# Reading an antibody interface on a Chlorobium metal transport protein

The target, a heavy metal transport/detoxification protein from Chlorobium or one domain of it: MQKEFVVTGMRCSSCENLVKEALEELYGVEEVRVSHSEGVVAVSYEPSMVSSAAMIAVIEEQGFKVVS

The starting antibody Fv, heavy and light chains: VH: QVQLLESGGKLVKPGGSLRLSCAASGFTISHKAMIWIRQAPGKGLEWISYIGSSDSDIIYADSLMGRFTISRDNAKNSLYLQMNSLRTEDTAVYYCARAQMVLLSPTIGVEIIAHWGQGTLVTVSS VL: DIVMTQSPLSLPVTPGEPASISCRSSQSLLAYEDNNALEWYLQKPGQSPQLLIYLASKRASGVPDRFSGSGSGTDFTLKISRVEAEDAGVYYCMQSLQKPHTFGGGTKVEIK

Structure prediction before any mutation:
């Protein structure tokens, strides 16, 4: 399953790596693509094993804000 | 596809040393929780060593008595287990494993062993 | 360390019949709210272990629904509703509440 989050506060490629690595720690997350210039985090995941709320919590723990 | 491939298992004499390697593919090992688990012939599973998302977050089973060292090399995408002062009771298949987090709340998670390698056999014998 | 005790040690089963495996922990595995930090692994002959159940009752990806886990606190059960030939192997419970994670002694399921 695919989900795209709109995320504010990411300023550089280091921010992309922080978000990508943190999401990859979650059981059920398969693939992560982050673009700080577009303010987007795209995730492939297993919905029976990880929720959108869990992925949002992980992104926000890095210091960024999920708008949608 | 997450894959873990252990190597380096062989016959060694008691008191010897051996380094096991685990090559990761399908993910980057940097800042990932990784585990060594062993299984003596005909016996059960024993969790023996752990390295967390921080390289300073390292835990060993007491049964190792300080003889083993876990480490990783991010450039080679590999995990290592340096084994020193080997004893016959260290004879086992050694598995490399990846832990992943299941969040129960924003601040509480449980790490589970999600992926296992195929194992490498270490035999310690005169 | 948390001690994990499994029973039975060996379980011969006729194909198509149910199987039940028990796991007890030396202390409660309740981690947060109703979540118990208990996993089940299957090691098929000649293979490495594979995750079947996590958090006592949740099936890992690709695990058939004939496998179910239940229990809370210190007493846990893995059930196979209709055993198939490919279910043969050694089943291990593991607590994931604290490090070091510890395994039960294993239950060998044999197909008759």
């Amino acid at each position: 399953m695919q989900k795209e989050f709109v995320v504010t506060g990411m300023r550089c490629s280091s921010c992309e790596n922080l978000v990508k690595e943190a999401l990859e720690e979650l059981y059920g997350v398969e693939e992560v693509r982050v673009s700080h210039s577009e303010g987007v985090v795209a995730v492939s995941y297993e919905p029976s094993m990880v929720s959108s709320a869990a992925m949002i919590a992980v992104i926000e723990e890095q210091g960024f804000k999920v708008v949608s | 596809q997450v894959q873990l491939l252990e190597s380096g298992g062989k016959l060694v004499k008691p008191g010897g040393s051996l380094r096991l390697s685990c090559a990761a593919s399908g993910f980057t090992i940097s800042h990932k929780a990784m585990i060594w688990i062993r299984q003596a012939p005909g016996k059960g599973l024993e969790w023996i060593s752990y390295i967390g998302s921080s390289d300073s977050d390292i835990i060993y089973a007491d049964s190792l008595m300080g003889r083993f060292t876990i480490s990783r090399d991010n450039a080679k995408n590999s995990l290592y287990l340096q084994m020193n002062s080997l004893r016959t009771e260290d004879t086992a298949v050694y598995y490399c494993a990846r832990a992943q987090m299941v969040l129960l709340s924003p601040t509480i998670g449980v790490e589970i062993i999600a992926h296992w390698g195929q194992g490498t056999l270490v035999t310690v014998s005169s | 360390d948390i001690v994990m005790t499994q029973s039975p040690l060996s379980l011969p089963v006729t194909p198509g019949e149910p199987a039940s495996i028990s796991c007890r922990s030396s202390q409660s595995l309740l981690a947060y709210e109703d979540n118990n930090a208990l996993e089940w692994y299957l090691q098929k002959p000649g293979q490495s272990p594979q995750l079947l159940i996590y958090l006592a009752s949740k099936r890992a990806s690709g695990v058939p629904d004939r496998f179910s886990g239940s229990g809370s606190g210190t007493d846990f059960t893995l059930k196979i509703s209709r055993v198939e030939a490919e279910d043969a192997g050694v089943y291990y419970c593991m607590q994931s509440l604290q490090k070091p994670h510890t395994f039960g002694g294993g239950t060998k399921v044999e197909i008759k």

The site runs from an acidic helix (target E21, E24 and E25) into a loop carrying target L26 and Y27, with target M49 and A54 nearby. Heavy CDR-H3 makes most of the starting contacts, and both antibody chains pack around target Y27. Numbering is sequential along each chain.

Every structure and binding outcome here is a computed prediction, with no experiment behind it. Each variant is built on and compared with the reference, the best design so far.

## 1. Heavy M101->I and I112->V, light S61->K

Which way do these mutations shift predicted affinity? Upward, and this variant becomes the reference.

Heavy I101 in CDR-H3 keeps methionine's backbone hydrogen bonds to target E25 and Y27 and adds packing on E25. The shorter heavy V112 still meets target Y27. In CDR-L2, light S61 only packed on target M49, whereas lysine also forms salt bridges with target E30 and E46. Added packing and charge pairing could both contribute.

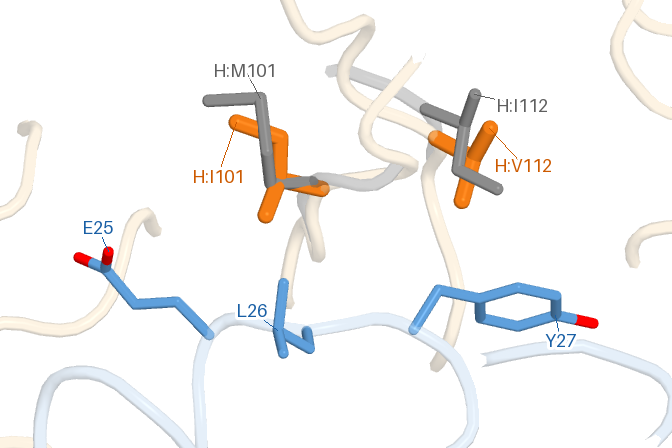
Heavy M101->I and I112->V beside target E25, L26 and Y27, with old side chains gray, new ones orange and target residues blue. Dashes in these pictures mark polar contacts in a single prediction; the discussion ignores those that don't recur across predictions.

## 2. Heavy T28->K and L103->I, light A60->N

Is this combination predicted to gain affinity? No, it reduces it sharply.

Previously, heavy T28 in CDR-H1 grazed target E24, heavy L103 packed on target L26 and A54, and light A60 lay lightly against target Y27 and M49. The variant yields no reliable bound structure, so contacts cannot identify the cause. Larger side chains at heavy 28 or light 60 might crowd the interface.

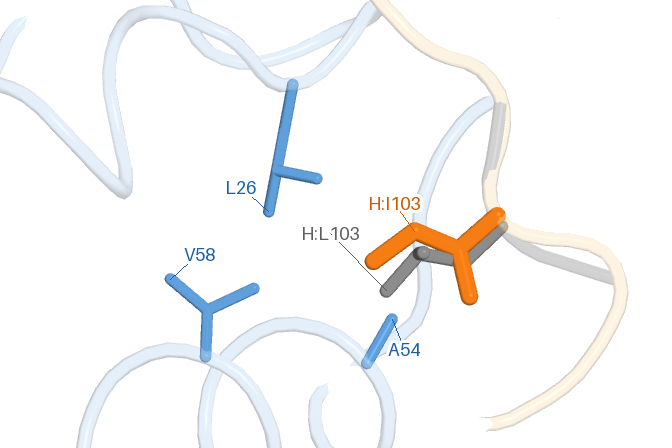
Heavy L103->I with target L26, A54 and V58.

## 3. Heavy A33->K

How does this mutation alter the modelled interaction? It enhances it, and K33 is carried forward.

Heavy A33 in CDR-H1 had no lasting target contact. Lysine just reaches target E25, while heavy H31 loses its hydrogen bond to target E21. These contacts explain little, though extra positive charge near an acidic helix plausibly helps.

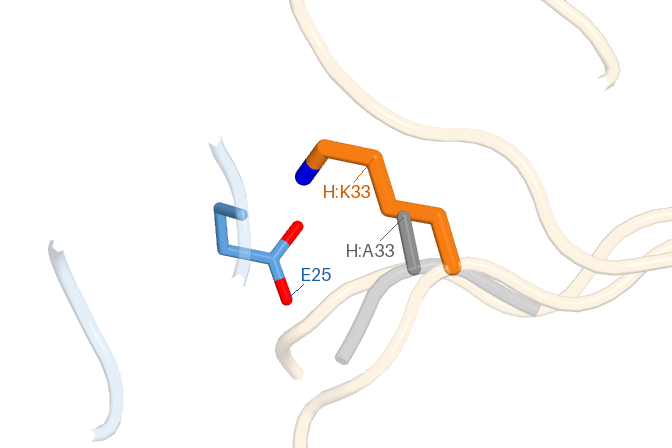
Heavy A33->K near target E25.

## 4. Heavy V112->A, light R59->Q and K61->R

Is this variant worth pursuing for binding? No, it is predicted to bind worse.

Light R61 keeps lysine's salt bridge to target E30 and packing on M49, and adds a backbone hydrogen bond to target Y27. Light Q59 brushes target M49, which arginine did not steadily contact. Heavy A112, however, loses valine's packing on target Y27. That loss may outweigh the additions, although removing a positive charge at light 59 could also matter.

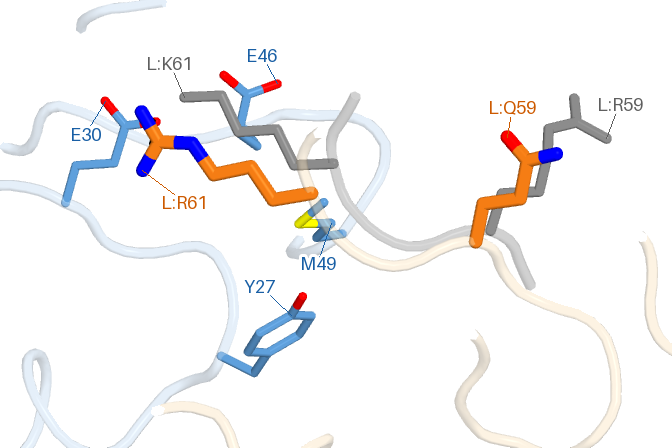
Light K61->R and R59->Q with target Y27, E30, E46 and M49.

## 5. Heavy K33->Y and Q100->T

Does this pair weaken or strengthen the predicted association? It weakens it greatly.

In the reference, heavy Q100 hydrogen-bonds to the backbone of target E24 and L26 and packs on E25, L26 and Y27, while heavy K33 grazes E25. No dependable pose emerges for the variant. Threonine may be too short for this central position, and tyrosine removes a helpful lysine, but their effects cannot be separated.

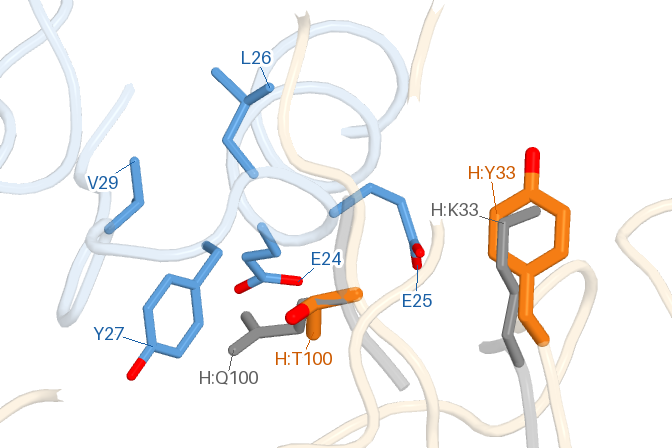
Heavy Q100->T and K33->Y with target E24, E25, L26, Y27 and V29.

## 6. Heavy V112->P, light K61->S

Does predicted binding drop with these mutations? Yes, steeply.

Heavy P112 still packs on target Y27, and heavy I101 gains packing on target L26. Light S61 retains contact with target M49 and makes a backbone hydrogen bond to Y27, but the salt bridge to target E30 disappears. Serine was present at the start, so proline's constraint on the CDR-H3 backbone is also a suspect for so large a fall.

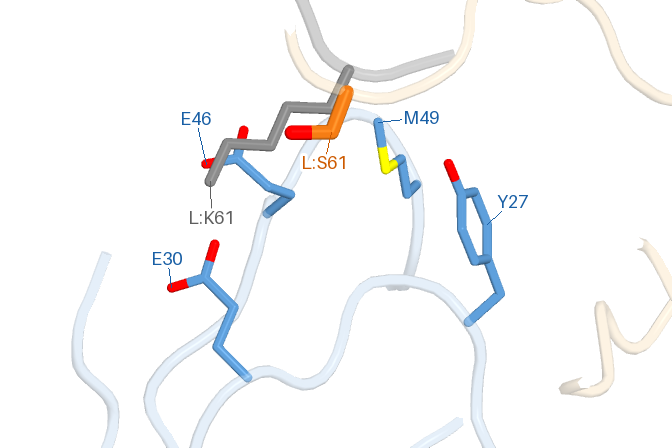
Light K61->S with target Y27, E30, E46 and M49.

## 7. Heavy Q100->L and G109->S

In which direction is affinity expected to move? Upward, and both mutations enter the reference.

Heavy L100 gives up glutamine's hydrogen bonds and contact with target L26 but still packs on target E25 and Y27. Heavy 109 has no steady target contact as either residue. Elsewhere, heavy I101 gains packing on target L26, heavy L103 on target A54, and light K61 makes a backbone hydrogen bond to target Y27. Heavy K32 and R98 lose their polar links to target E24.

Nonpolar fit seems to outweigh the lost polar contacts, though serine may also help by shaping the loop.

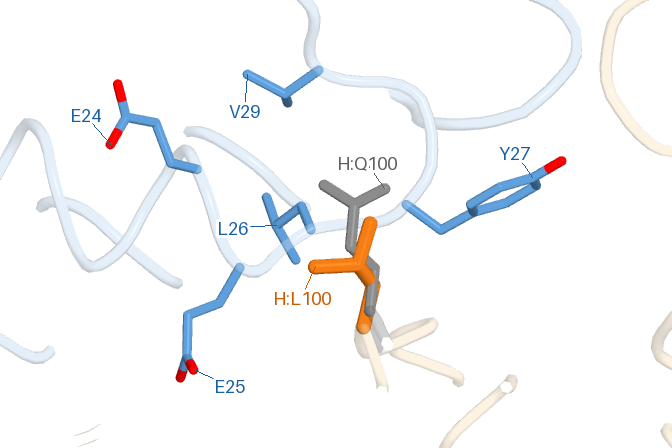
Heavy Q100->L with target E24, E25, L26, Y27 and V29.

## 8. Heavy S53->K and L100->A

Do these mutations bring a gain in predicted affinity? No, they reduce it.

In CDR-H2, heavy K53 packs on target E25 and forms a salt bridge with it, where serine had no steady contact. Heavy R98 regains its hydrogen bond to the target E24 backbone. But heavy A100 loses leucine's packing on target E25, and heavy V102 comes away from target Y27. The new polar contacts apparently cannot repay the lost central packing.

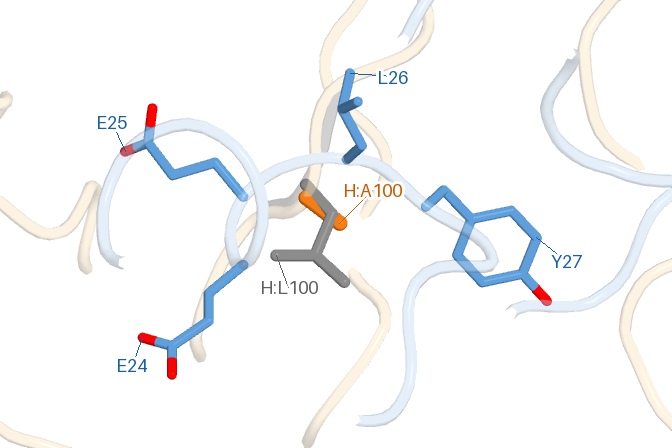
Heavy L100->A with target E24, E25, L26 and Y27.

## 9. Heavy I101->P

What does this mutation do to the computed interaction? It diminishes it severely.

Heavy I101 packs on target L26 and pairs its backbone with those of target E25 and Y27. With proline, the complex cannot be modelled with confidence. Proline lacks the amide hydrogen needed to donate a backbone hydrogen bond and restricts the chain's shape, so it probably breaks this pairing.

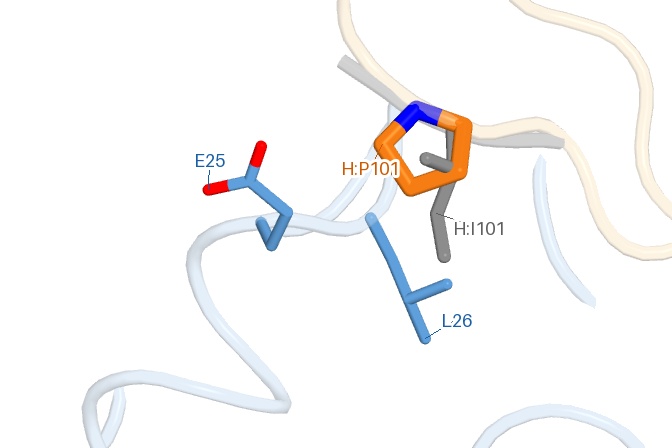
Heavy I101->P with target E25 and L26.

## 10. Heavy I101->M and A114->L

Does this variant merit pursuing for binding? No, it is expected to bind worse.

Heavy M101 preserves the backbone pairing but loses isoleucine's packing on target L26. Heavy L114, near the end of CDR-H3, packs on target Y27 as alanine did, adding bulk without a new partner. The result fits a preference for isoleucine at heavy 101, though crowding at heavy 114 is also possible.

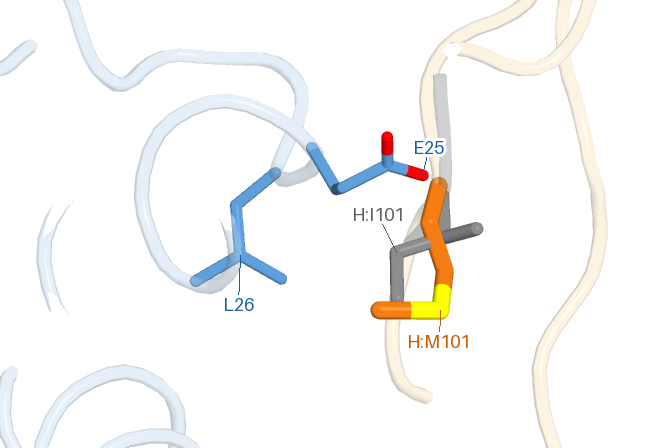
Heavy I101->M with target E25 and L26.

## 11. Heavy K32->R

Does this mutation weaken or strengthen the modelled association? It does neither to any clear degree, so K32 stays.

Heavy K32 in CDR-H1 only skims target E21 and E25. Arginine packs on E21 and forms salt bridges with target E24 and E25. Exposed ion pairs compete with water, which may explain why these bring no clear gain.

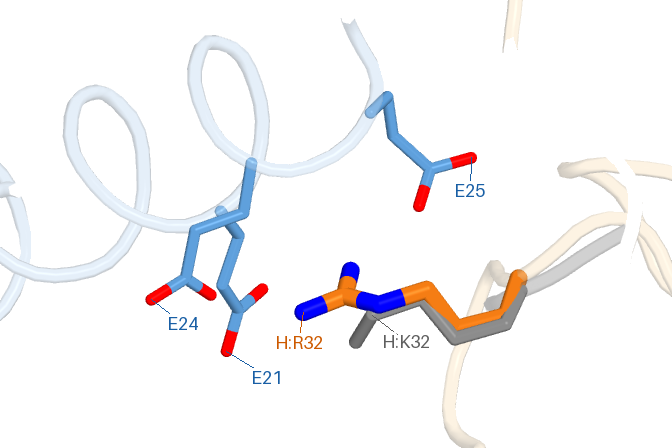
Heavy K32->R with target E21, E24 and E25.

## 12. Heavy L103->I, light Y54->V

Does this pair make predicted binding drop? No, it climbs, and the variant becomes the reference.

Heavy I103 packs on target L26 and A54 as leucine did. In the light framework, V54 keeps tyrosine's contact with target Y27 and adds M49. Light K58 gains packing on target M49 and a hydrogen bond to the target S48 backbone, while light K61 loses its E30 salt bridge and M49 packing.

The smaller valine may let the light chain settle against this loop, though neither mutation is tested alone. Since heavy I103 is tolerated here, its companions look the likelier causes of the fall in variant 2.

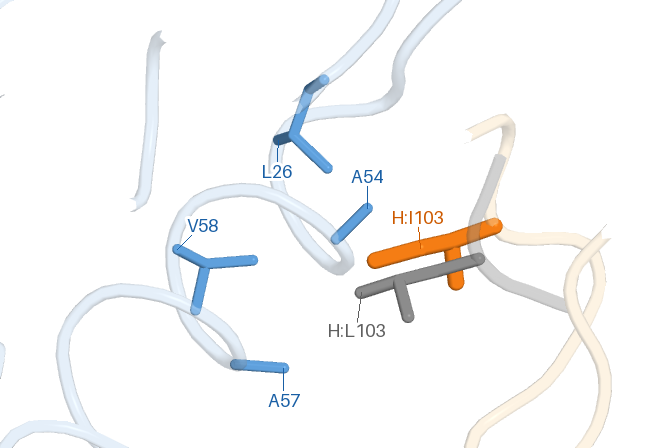
Heavy L103->I with target L26, A54, A57 and V58.

## 13. Heavy E111->Q

Which way does this mutation move predicted affinity? Neither way; it is about unchanged, and E111 remains.

Neither side chain at this CDR-H3 position steadily contacts the target. Heavy K33 gains a salt bridge to target E25, while heavy I101 loses packing on it. Removing a negative charge might seem useful against an acidic site, but this one may lie too far away to matter.

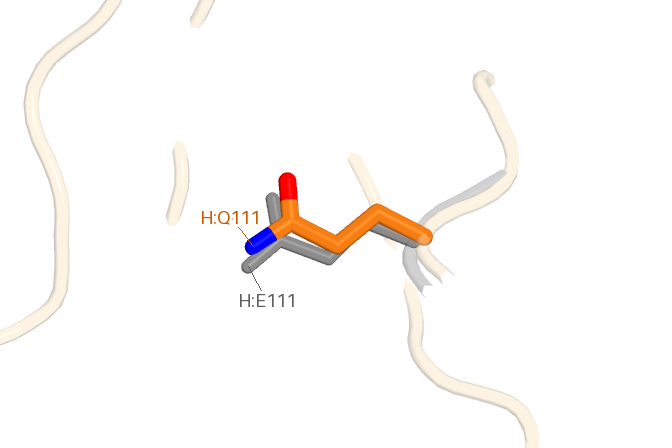
Heavy E111->Q, with no target residue close enough to draw.

## 14. Heavy L100->E, light V54->I

Is this a gain-of-affinity pair in the model? No, predicted affinity falls a long way.

Heavy E100 still packs on target E25 and Y27, and light I54 keeps valine's contacts with target Y27 and M49. However, heavy R98 loses a salt bridge to target E25, and heavy V102 loses packing on Y27. Repulsion between heavy E100 and target E25 is the likelier cause, though the larger light I54 may contribute.

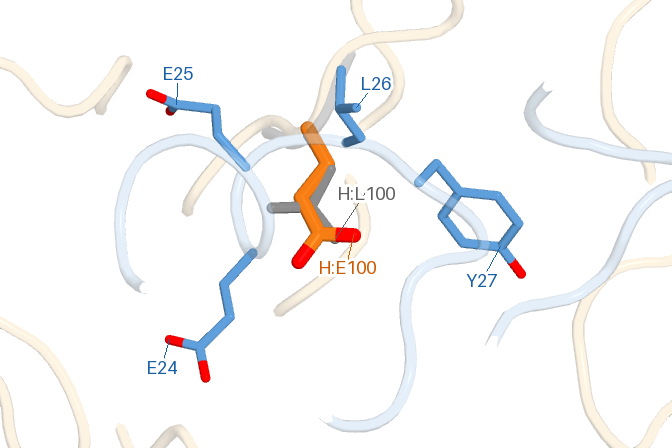
Heavy L100->E with target E24, E25, L26 and Y27.

## 15. Heavy I101->W and A114->G, light K61->S

How do these mutations alter the predicted interaction? They diminish it greatly.

Heavy W101 retains the backbone pairing and packing on target E25 and L26, and light S61 keeps the backbone hydrogen bond to target Y27. Heavy G114 loses alanine's contact with Y27, and heavy R98 loses its E25 salt bridge. New packing of heavy K32 on target E25 and heavy V102 on target M49 does not compensate. Tryptophan's bulk, glycine's flexibility and the lost lysine charge could each play a part.

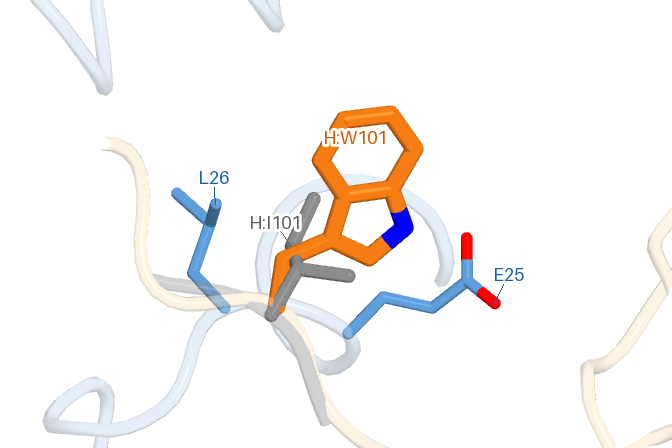
Heavy I101->W with target E25 and L26.

## The best design

Variant 12 is the best overall and is predicted to bind far better than the start, with a confidently modelled interface. It carries heavy A33->K, Q100->L, M101->I, L103->I, G109->S and I112->V, with light Y54->V and S61->K.

Its sequence is: VH: QVQLLESGGKLVKPGGSLRLSCAASGFTISHKKMIWIRQAPGKGLEWISYIGSSDSDIIYADSLMGRFTISRDNAKNSLYLQMNSLRTEDTAVYYCARALIVILSPTISVEVIAHWGQGTLVTVSS VL: DIVMTQSPLSLPVTPGEPASISCRSSQSLLAYEDNNALEWYLQKPGQSPQLLIVLASKRAKGVPDRFSGSGSGTDFTLKISRVEAEDAGVYYCMQSLQKPHTFGGGTKVEIK

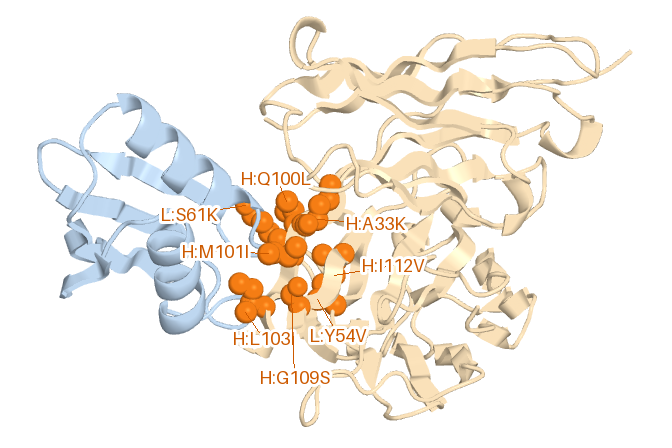
The final complex, with the target pale blue, the binder pale orange and side chains that differ from the start as orange spheres.

## What this target wants

The predictions favor a nonpolar surround for target Y27, supplied by heavy L100, V102, V112 and A114 and light L51 and V54. Heavy 101 needs a backbone free to pair with target E25 and Y27, and isoleucine fares best among the residues tried. An aliphatic heavy 103 covers target L26 and A54, while light V54 and K58 meet target M49.

Around this core, the favored designs have basic residues at heavy 32, 33 and 98, toward the acidic helix, and lysine at light 61. Extra salt bridges do not reliably improve predicted binding.

The predictions argue most directly against proline at heavy 101. Combined mutations also warn against a short or acidic heavy 100, tryptophan at heavy 101, proline at heavy 112, and trimming heavy 112 or 114 until they no longer reach target Y27.